# Reading a helical site with a nanobody

A bulky tryptophan sits among the helices of our target, an HTH MarR-type domain-containing protein from Actinomycetes. Around it lie small hydrophobic side chains, a tyrosine and several charged residues. All structures and binding outcomes here come from computation rather than measurement.

Target sequence: MTERDDFWLEEDELAAFMSLMSVNVRLTNILDAQLRDDAKLSFFEYTVLSRLSEAENHEMRMRDLAITANGSLSRLSQVVTRLERQGWVVRRPCPNDGRTTMAHLTDSGWDKVVETAPGHAKQARRSVIDNLTRAQIHQMTQINERIIKAIEADERYGGRY

Starting nanobody: QVQLQESGGGLVQPGGSLRLSCAASGRTNNIIAMSWFRQAPGKEREFVAVAFMGSDSTFYADSVQGRFTVSRDDAKNTVYLQMNSLKPEDTAVYYCAIGGLRGGVPSPDYWGQGTQVTVSS

Predicted starting complex, target first:
């Protein structure tokens, strides 16, 4: 038994679904606003810089970066062009495959991430973590992992991201 | 690898002070934050304080705000925790933790072995 046979949500199920959707939108918007105000970065731009800072040698194939930043390669390319103008990222050919493009976080880009991260962490705590009990934090992790796993296992849509 | 060396724990009377140190060595090029956690007997480990490497930003747990001060010496890759006005409820093993970003926020990737702080008359 893997799915329910009906098509509507009960009152508490609907409340959970609607609140989750609202959190997804509102949280992304407030994090974007914080980054734009404090660092003149969009949420996606900070995500790109952050992923590069986490990567070995501060570099990543553009295709892999698009996946980990949850964006299309086209959107990523446009953002990287802007980050290159700021001196934070450079693109260069992969040493082992000249057809593959690498994105590399510069020293200036590292400095930008380091100066931005405290304010972003403070906003994440204010908006999410400090409003929850320890039990709720643990339950939220388990709930999110189950939902993400179901999304990724979807035969039609799970491989798109 | 990163290695952490903690020191400065001990026994102190209520109202007293202690200063903890944690020196990081090894590959520290991705470290953005140095932090302190503590674990009292029978309790889960809890956040105490954090200092960021690229700014003067610090954050504290509510229970220690105004009594504890975290600082760093970047040349020595060392974080300090000055603990003033100590109370019996501050009794715990104190852990240094350092790390870079995960998901755009600091992550405690490396942990020291801990130093005991006991506040008792």
């Amino acid at each position: 038994m893997t799915e329910r046979d009906d098509f509507w949500l009960e009152e508490d199920e609907l409340a959970a679904f609607m609140s989750l959707m609202s959190v997804n939108v509102r949280l992304t918007n407030i994090l974007d606003a914080q980054l734009r105000d404090d660092a003149k970065l969009s949420f996606f731009e900070y995500t790109v810089l952050s992923r590069l800072s986490e990567a070995e040698n501060h570099e990543m194939r553009m295709r892999d970066l698009a996946i980990t930043a949850n964006g299309s390669l086209s959107r990523l390319s446009q953002v990287v062009t802007r980050l290159e103008r700021q001196g934070w990222v450079v693109r260069r050919p992969c040493p082992n495959d000249g057809r593959t493009t690498m994105a590399h976080l510069t020293d200036s880009g590292w400095d930008k991430v380091v100066e931005t991260a405290p304010g972003h962490a403070k906003q994440a705590r204010r908006s999410v973590i400090d409003n929850l009990t320890r039990a709720q934090i643990h339950q939220m992790t388990q709930i999110n992992e189950r939902i993400i796993k179901a999304i990724e296992a979807d035969e039609r849509y799970g491989g798109r991201y | 690898q990163v290695q952490l060396q903690e020191s400065g724990g001990g026994l102190v009377q209520p109202g007293g002070s202690l200063r903890l140190s944690c020196a990081a060595s090894g590959r520290t090029n991705n470290i953005i934050a140095m932090s302190w956690f503590r674990q009292a007997p029978g309790k889960e480990r809890e956040f105490v304080a954090v200092a960021f490497m690229g700014s003067d930003s610090t954050f504290y747990a509510d229970s220690v705000q105004g009594r504890f001060t975290v600082s760093r010496d970047d040349a020595k890759n060392t974080v300090y925790l000055q603990m003033n006005s100590l109370k019996p409820e501050d009794t715990a093993v104190y852990y240094c933790a350092i790390g870079g970003l995960r998901g755009g926020v600091p992550s405690p990737d490396y942990w020291g072995q801990g130093t005991q702080v006991t506040v008792s008359s």

Numbering runs sequentially along each chain, not by an antibody scheme. The binder starts with its CDR1 loop at target H58 and V114, CDR2 at target P118 and K122, and CDR3 across target Y46, S50, E54, V113, A117 and A121. Its framework E44 forms a salt bridge with target R134.

Each candidate applies edits to the reference, the best design so far. Edited residues always belong to the binder.

## 1. N30→W + V105→A

Problem: N30 in CDR1 hydrogen-bonds to target H58, and V105 in CDR3 packs against target A121. After these edits, is the binder predicted to attach better?

Solution: No, less well. W30 rests against target E54 instead of bonding to H58, while A105 has no stable partner, probably being too short. Either loss could matter.

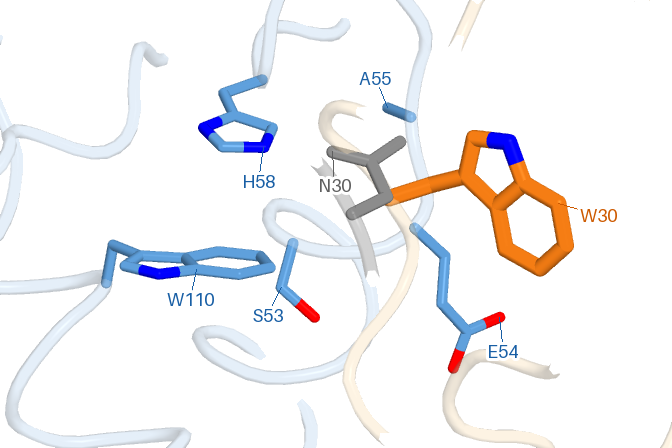
N30→W near target E54, H58 and W110, with the old side chain gray, the new one orange and target residues blue. Here and below, any dashes link polar atoms that lie close in one sampled model; a bond that most other predictions lack is treated as absent in the text.

## 2. G54→F + L101→F + R102→H + P106→Y

Problem: In CDR3, L101 nestles against target S50, E54, V113 and A117, while R102 grazes target E54 and P106 target A121. G54 in CDR2 brushes target V114. Does this candidate improve modelled binding?

Solution: No, it is a regression, with no reliable placement on the target. The new rings may crowd the interface, but none can be singled out.

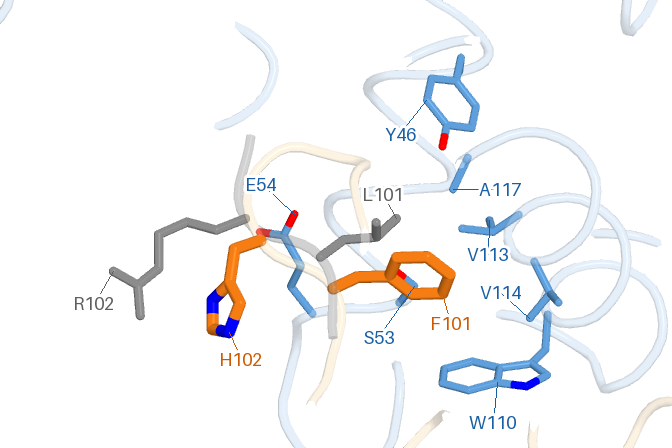
L101→F + R102→H near target E54, V113 and A117.

## 3. I31→Q + G54→T

Problem: I31 in CDR1 skims target W110, and G54 skims target V114. Do these edits disrupt the predicted association?

Solution: No, it is essentially unaffected, so the reference stays. Q31 has no lasting contact, and T54 remains marginal. Binder I32 gains packing on target W110 and G104 a backbone bond to target E54, without evident benefit. Both edited positions seem peripheral.

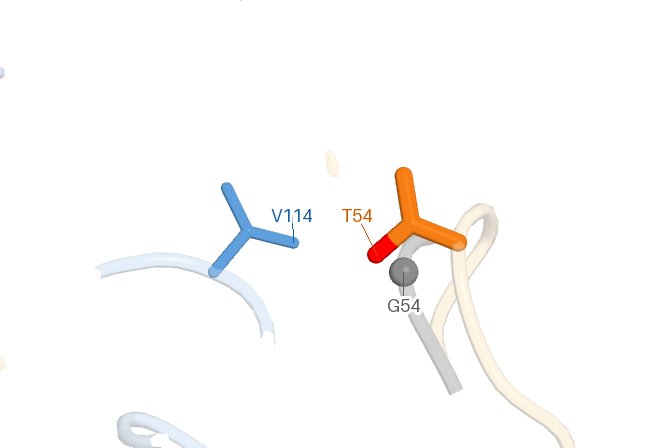
G54→T beside target V114.

## 4. N30→L + G54→Y

Problem: N30 bonds to target H58, whereas G54 hardly reaches target V114. Does predicted affinity improve with these larger, greasier side chains?

Solution: No, it drops. Y54 packs against target W110, and the side gains of candidate 3 recur, but L30 finds no partner. Leucine's side chain cannot hydrogen-bond, which may explain the cost in this pose.

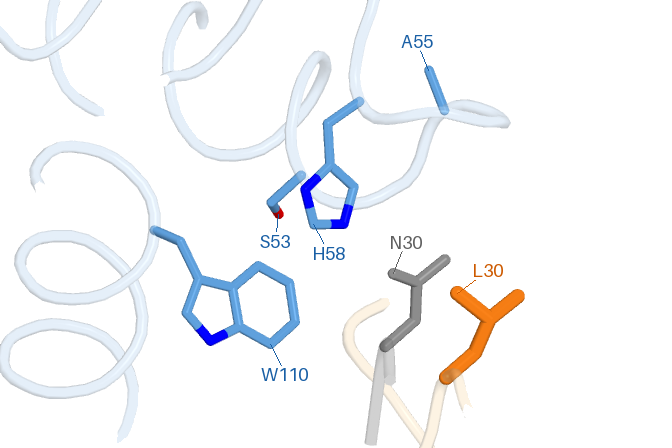
N30→L near target H58 and W110.

## 5. S55→Y + S57→Y + G103→T + G104→I

Problem: In CDR2, S55 grazes target P118 and S57 packs against it. In CDR3, G103 and G104 bond through their backbones to target E54 and Y46, respectively. With these edits, is binding predicted to drop?

Solution: Yes, sharply, and no convincing pose emerges. Glycine lets a backbone approach closely, so branched replacements might obstruct CDR3, although the tyrosines could also be responsible.

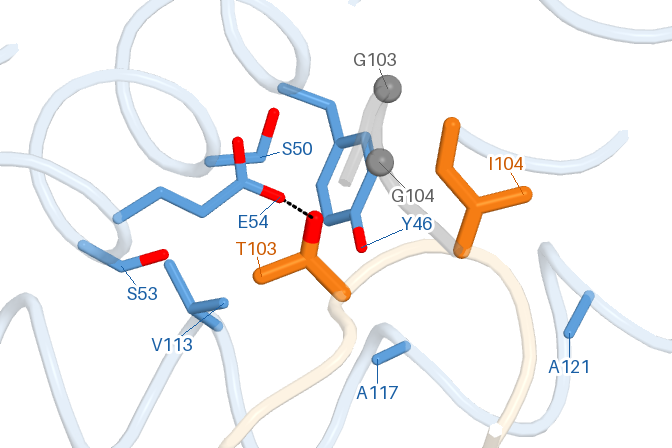
G103→T + G104→I near target Y46, S50 and E54.

## 6. N30→E + G104→T

Problem: N30 bonds to target H58, and the G104 backbone to target Y46. Is the edited binder expected to attach better?

Solution: No, about as before, and the reference stays. Both bonds survive. T104 also packs against target Y46 and T47 and hydrogen-bonds to target H120, while binder I32 reaches target W110 and the G103 backbone bonds to target S50. A small polar residue apparently fits at 104, yet added contacts need not bring a gain.

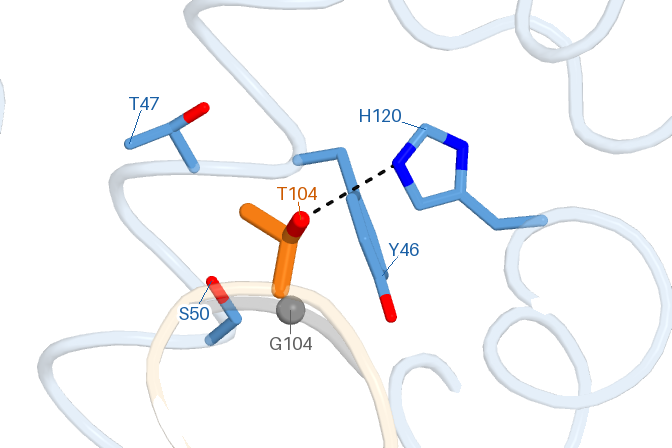
G104→T among target Y46, T47, S50 and H120.

## 7. S55→L + V105→E

Problem: S55 lightly touches target P118, and V105 covers target A121. Does this pair improve predicted binding?

Solution: No, it is a severe regression, without a dependable pose. Pressing a carboxylate against alanine's methyl group would shed water without a compensating partner, making E105 a plausible but unproven cause.

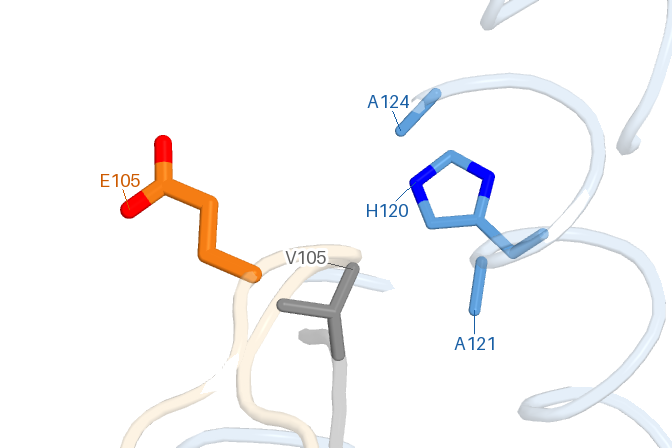
V105→E near target H120, A121 and A124.

## 8. N29→V + I32→P + G54→L + G103→D

Problem: In CDR1, N29 brushes target W110 and I32 packs against target V114. G54 also grazes V114, and the G103 backbone bonds to target E54. Do these edits disrupt the modelled association?

Solution: Yes, it weakens, and the binder shifts. P32 meets target W110, binder F52 and P106 reach target V114 and A117, and V29 and L54 lack steady partners. D103 keeps the backbone bond and forms a salt bridge with target R51, but sits close to the negative E54. That repulsion, and binder N30 losing target H58, may outweigh the gains.

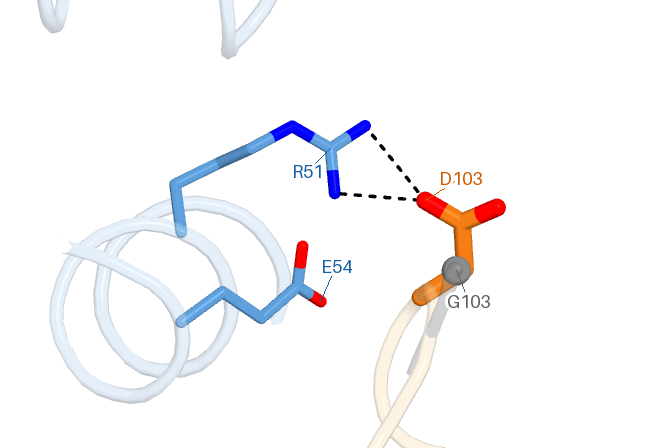
G103→D beside target R51 and E54.

## 9. M53→E + G54→D + G104→L + V105→H

Problem: M53 and G54 in CDR2 skirt target V114, the G104 backbone bonds to target Y46, and V105 rests on target A121. Does computed affinity improve?

Solution: No, it drops steeply, leaving no trustworthy pose. Acids beside a hydrophobic valine and extra bulk in CDR3 are both possible causes.

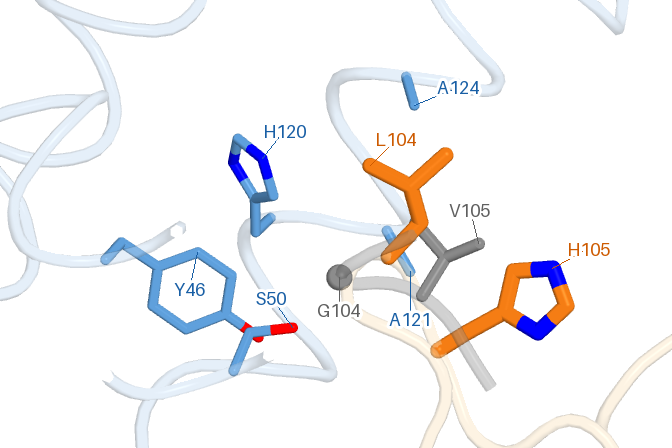
G104→L + V105→H near target Y46, H120 and A121.

## 10. I32→V + F59→Y + L101→I + V105→T

Problem: I32 packs against target V114, and F59 in CDR2 against target P118 and K122. L101 spans target S50, E54, V113 and A117, and V105 meets target A121. Is binding predicted to drop?

Solution: No, it stays roughly level, and the reference is unchanged. Y59 and T105 keep their partners, V32 adds target W110, and binder P106 reaches target A117. I101 retains only target V113. Similar shapes seem interchangeable here, though gains and losses could be cancelling.

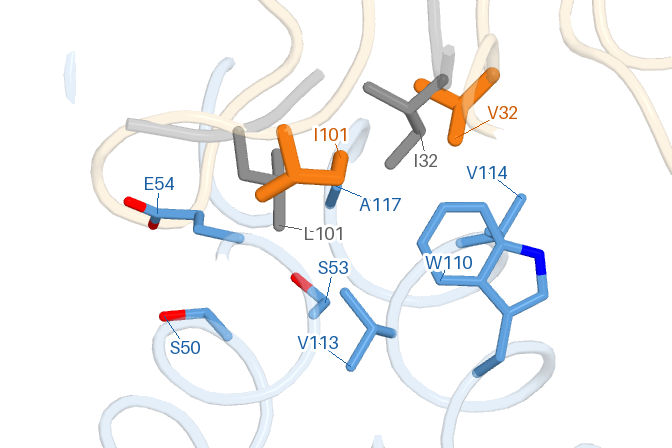
L101→I + I32→V near target W110, V113, V114 and A117.

## 11. N30→P + L101→Y

Problem: N30 bonds to target H58, and L101 lies against target S50, E54, V113 and A117. Is this candidate predicted to attach better?

Solution: No, far less well, and its placement is uncertain. As in candidate 2, a ring at 101 may not fit where leucine and isoleucine do. Proline could also distort CDR1.

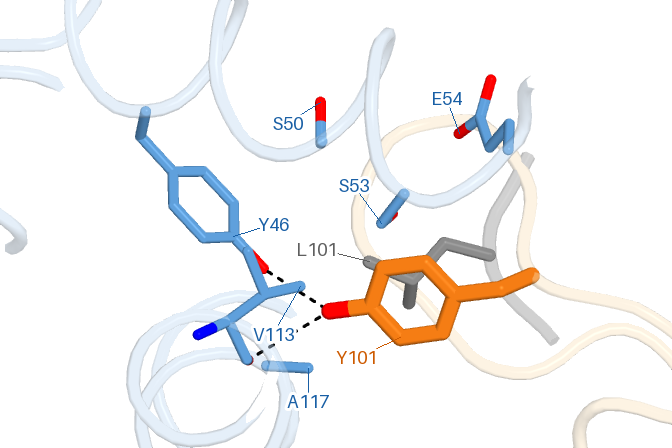
L101→Y near target S50, E54, V113 and A117.

## 12. M53→R + V105→I

Problem: M53 only brushes target V114, while V105 packs against target A121. Do these edits improve modelled binding?

Solution: Yes, and this candidate becomes the reference, carrying both edits forward. I105 reaches target H120 as well as A121, while R53 just grazes target W110 and V114. Binder I32 again gains target W110, and G104 a backbone bond to target E54. Isoleucine's extra carbon plausibly fills space, though R53 may contribute.

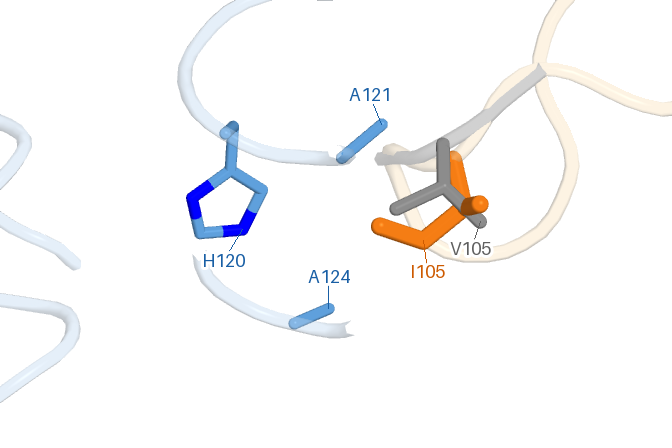
V105→I beside target H120, A121 and A124.

## 13. N30→P + G104→Y

Problem: N30 bonds to target H58, and the G104 backbone now bonds to both target Y46 and E54. Do these edits disrupt the predicted association?

Solution: Yes, severely, and no credible pose remains. Tyrosine may be too large for this close approach, but P30, shared with candidate 11, is equally suspect.

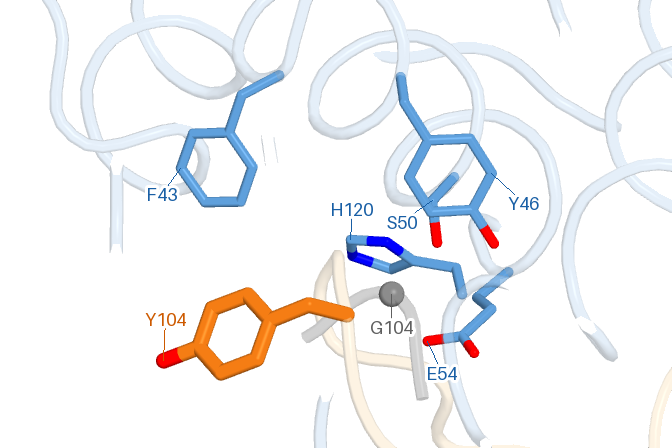
G104→Y near target F43, Y46, E54 and H120.

## 14. G104→L + I105→V

Problem: The G104 backbone holds target Y46 and E54, while I105 covers target H120 and A121. Does predicted affinity improve?

Solution: No, it falls steeply, without a reliable pose. Valine at 105 is tolerated in the starting design, so suspicion falls mainly on L104. Together with the isoleucine and tyrosine variants, this suggests little room at 104.

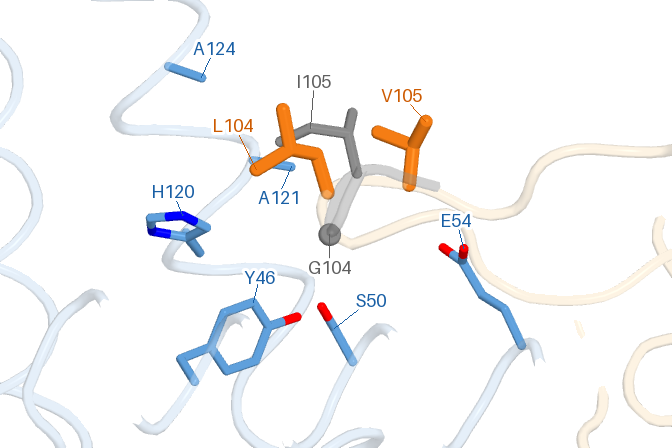
G104→L + I105→V near target Y46, E54, H120 and A121.

## 15. F52→V + R102→K

Problem: F52 in CDR2 packs against target P118, and R102 skims target E54. Is binding predicted to drop?

Solution: Yes, it drops. V52 touches target V114 and P118, K102 stays marginal, and binder P106 loses its packing on target A121. Valine may cover less surface than the ring, but the contacts give no clear explanation.

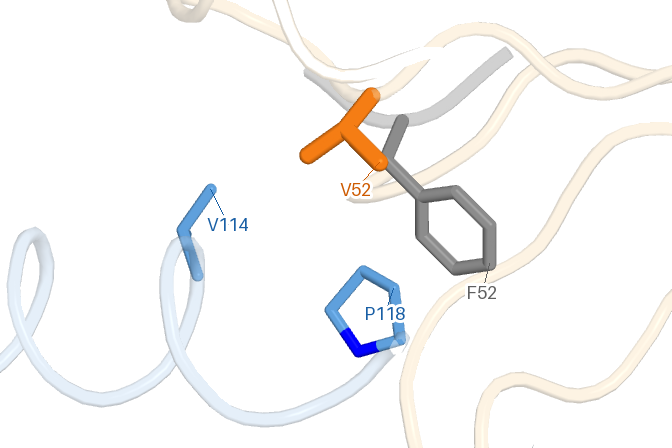
F52→V beside target V114 and P118.

## 16. A33→V + S57→R + G103→L + P108→T

Problem: S57 packs against target P118, and the G103 backbone bonds to target E54. A33 in CDR1 and P108 in CDR3 have no steady partners. Is the edited binder expected to attach better?

Solution: Yes, and it becomes the reference with all its edits. R57 forms salt bridges with target D111 and E115 and packs against target V114 and E115. L103 keeps the backbone bond and lies against target R51. V33 and T108 still lack partners.

The pose shifts: binder F52 moves from target P118 to V114, S55 joins it, and the R53 backbone bonds to target W110. Binder I32 leaves target V114, and N30 releases target H58, so that bond appears dispensable in this pose. Charge pairing and added packing probably help, but no edit is isolated.

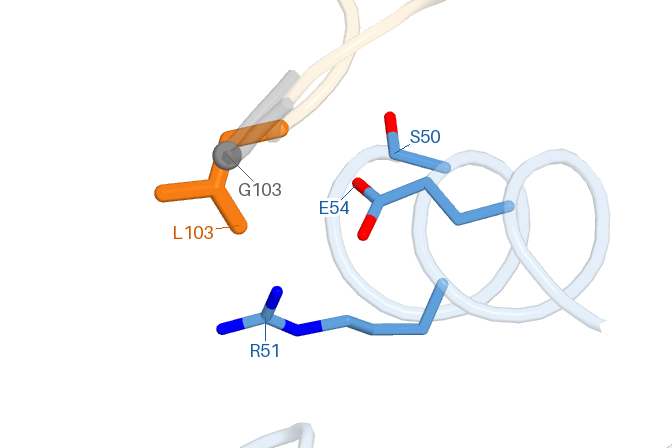
G103→L beside target S50, R51 and E54.

## 17. S55→N + L103→E

Problem: S55 packs against target V114, while L103 lies against target R51 and bonds through its backbone to target E54. Does this pair improve computed binding?

Solution: No, it is a large regression. N55 merely grazes target D111. E103 forms a salt bridge with target R51 but loses the E54 bond, while binder R57 releases target E115 and the G104 backbone releases target S50. As with D103, an acid may suit R51 yet conflict with nearby E54, although N55 could share the blame.

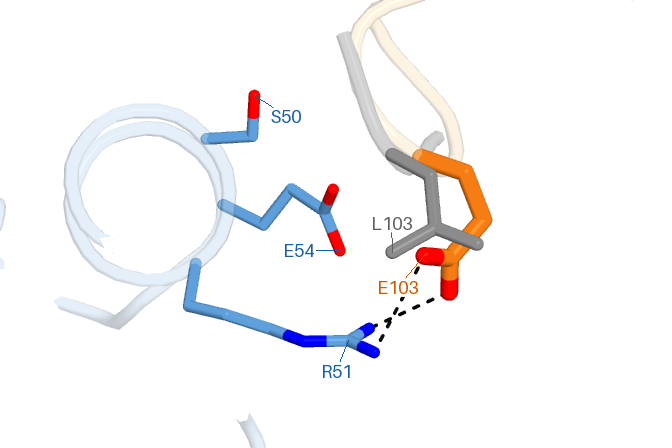
L103→E beside target S50, R51 and E54.

## What this target wants

The best design is candidate 16, carrying A33→V + M53→R + S57→R + G103→L + V105→I + P108→T. It is predicted to bind far better than the start, with moderate confidence in its interface.

Final nanobody: QVQLQESGGGLVQPGGSLRLSCAASGRTNNIIVMSWFRQAPGKEREFVAVAFRGSDRTFYADSVQGRFTVSRDDAKNTVYLQMNSLKPEDTAVYYCAIGGLRLGIPSTDYWGQGTQVTVSS

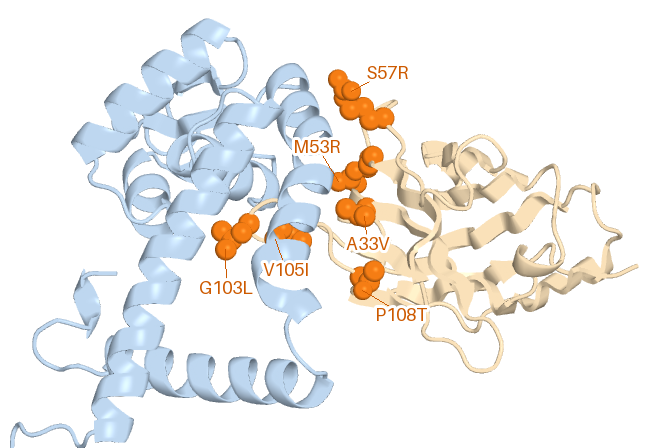
The whole final complex, with the target pale blue, the binder pale orange and side chains that differ from the start as orange spheres.

The predictions favor hydrophobic cover for target W110, supplied by binder I32, F52 and L101, with a backbone bond from R53. Binder F52 and the small S55 cover target V114, F59 sits on target P118, and the long, positive R57 pairs with target D111 and E115.

In CDR3, they favor leucine at 103 against target R51, with its backbone bonded to target E54. Position 104 should stay small, with glycine bonding to target Y46 and S50 in the final pose. Isoleucine at 105 suits target H120 and A121, and P106 meets target A117.

Although the edits are never tested singly, the predictions discourage rings at 101, acids at 103 or 105, large side chains at 104 and proline at 30. A new salt bridge appears worthwhile only when neighboring charges and backbone bonds can accommodate it.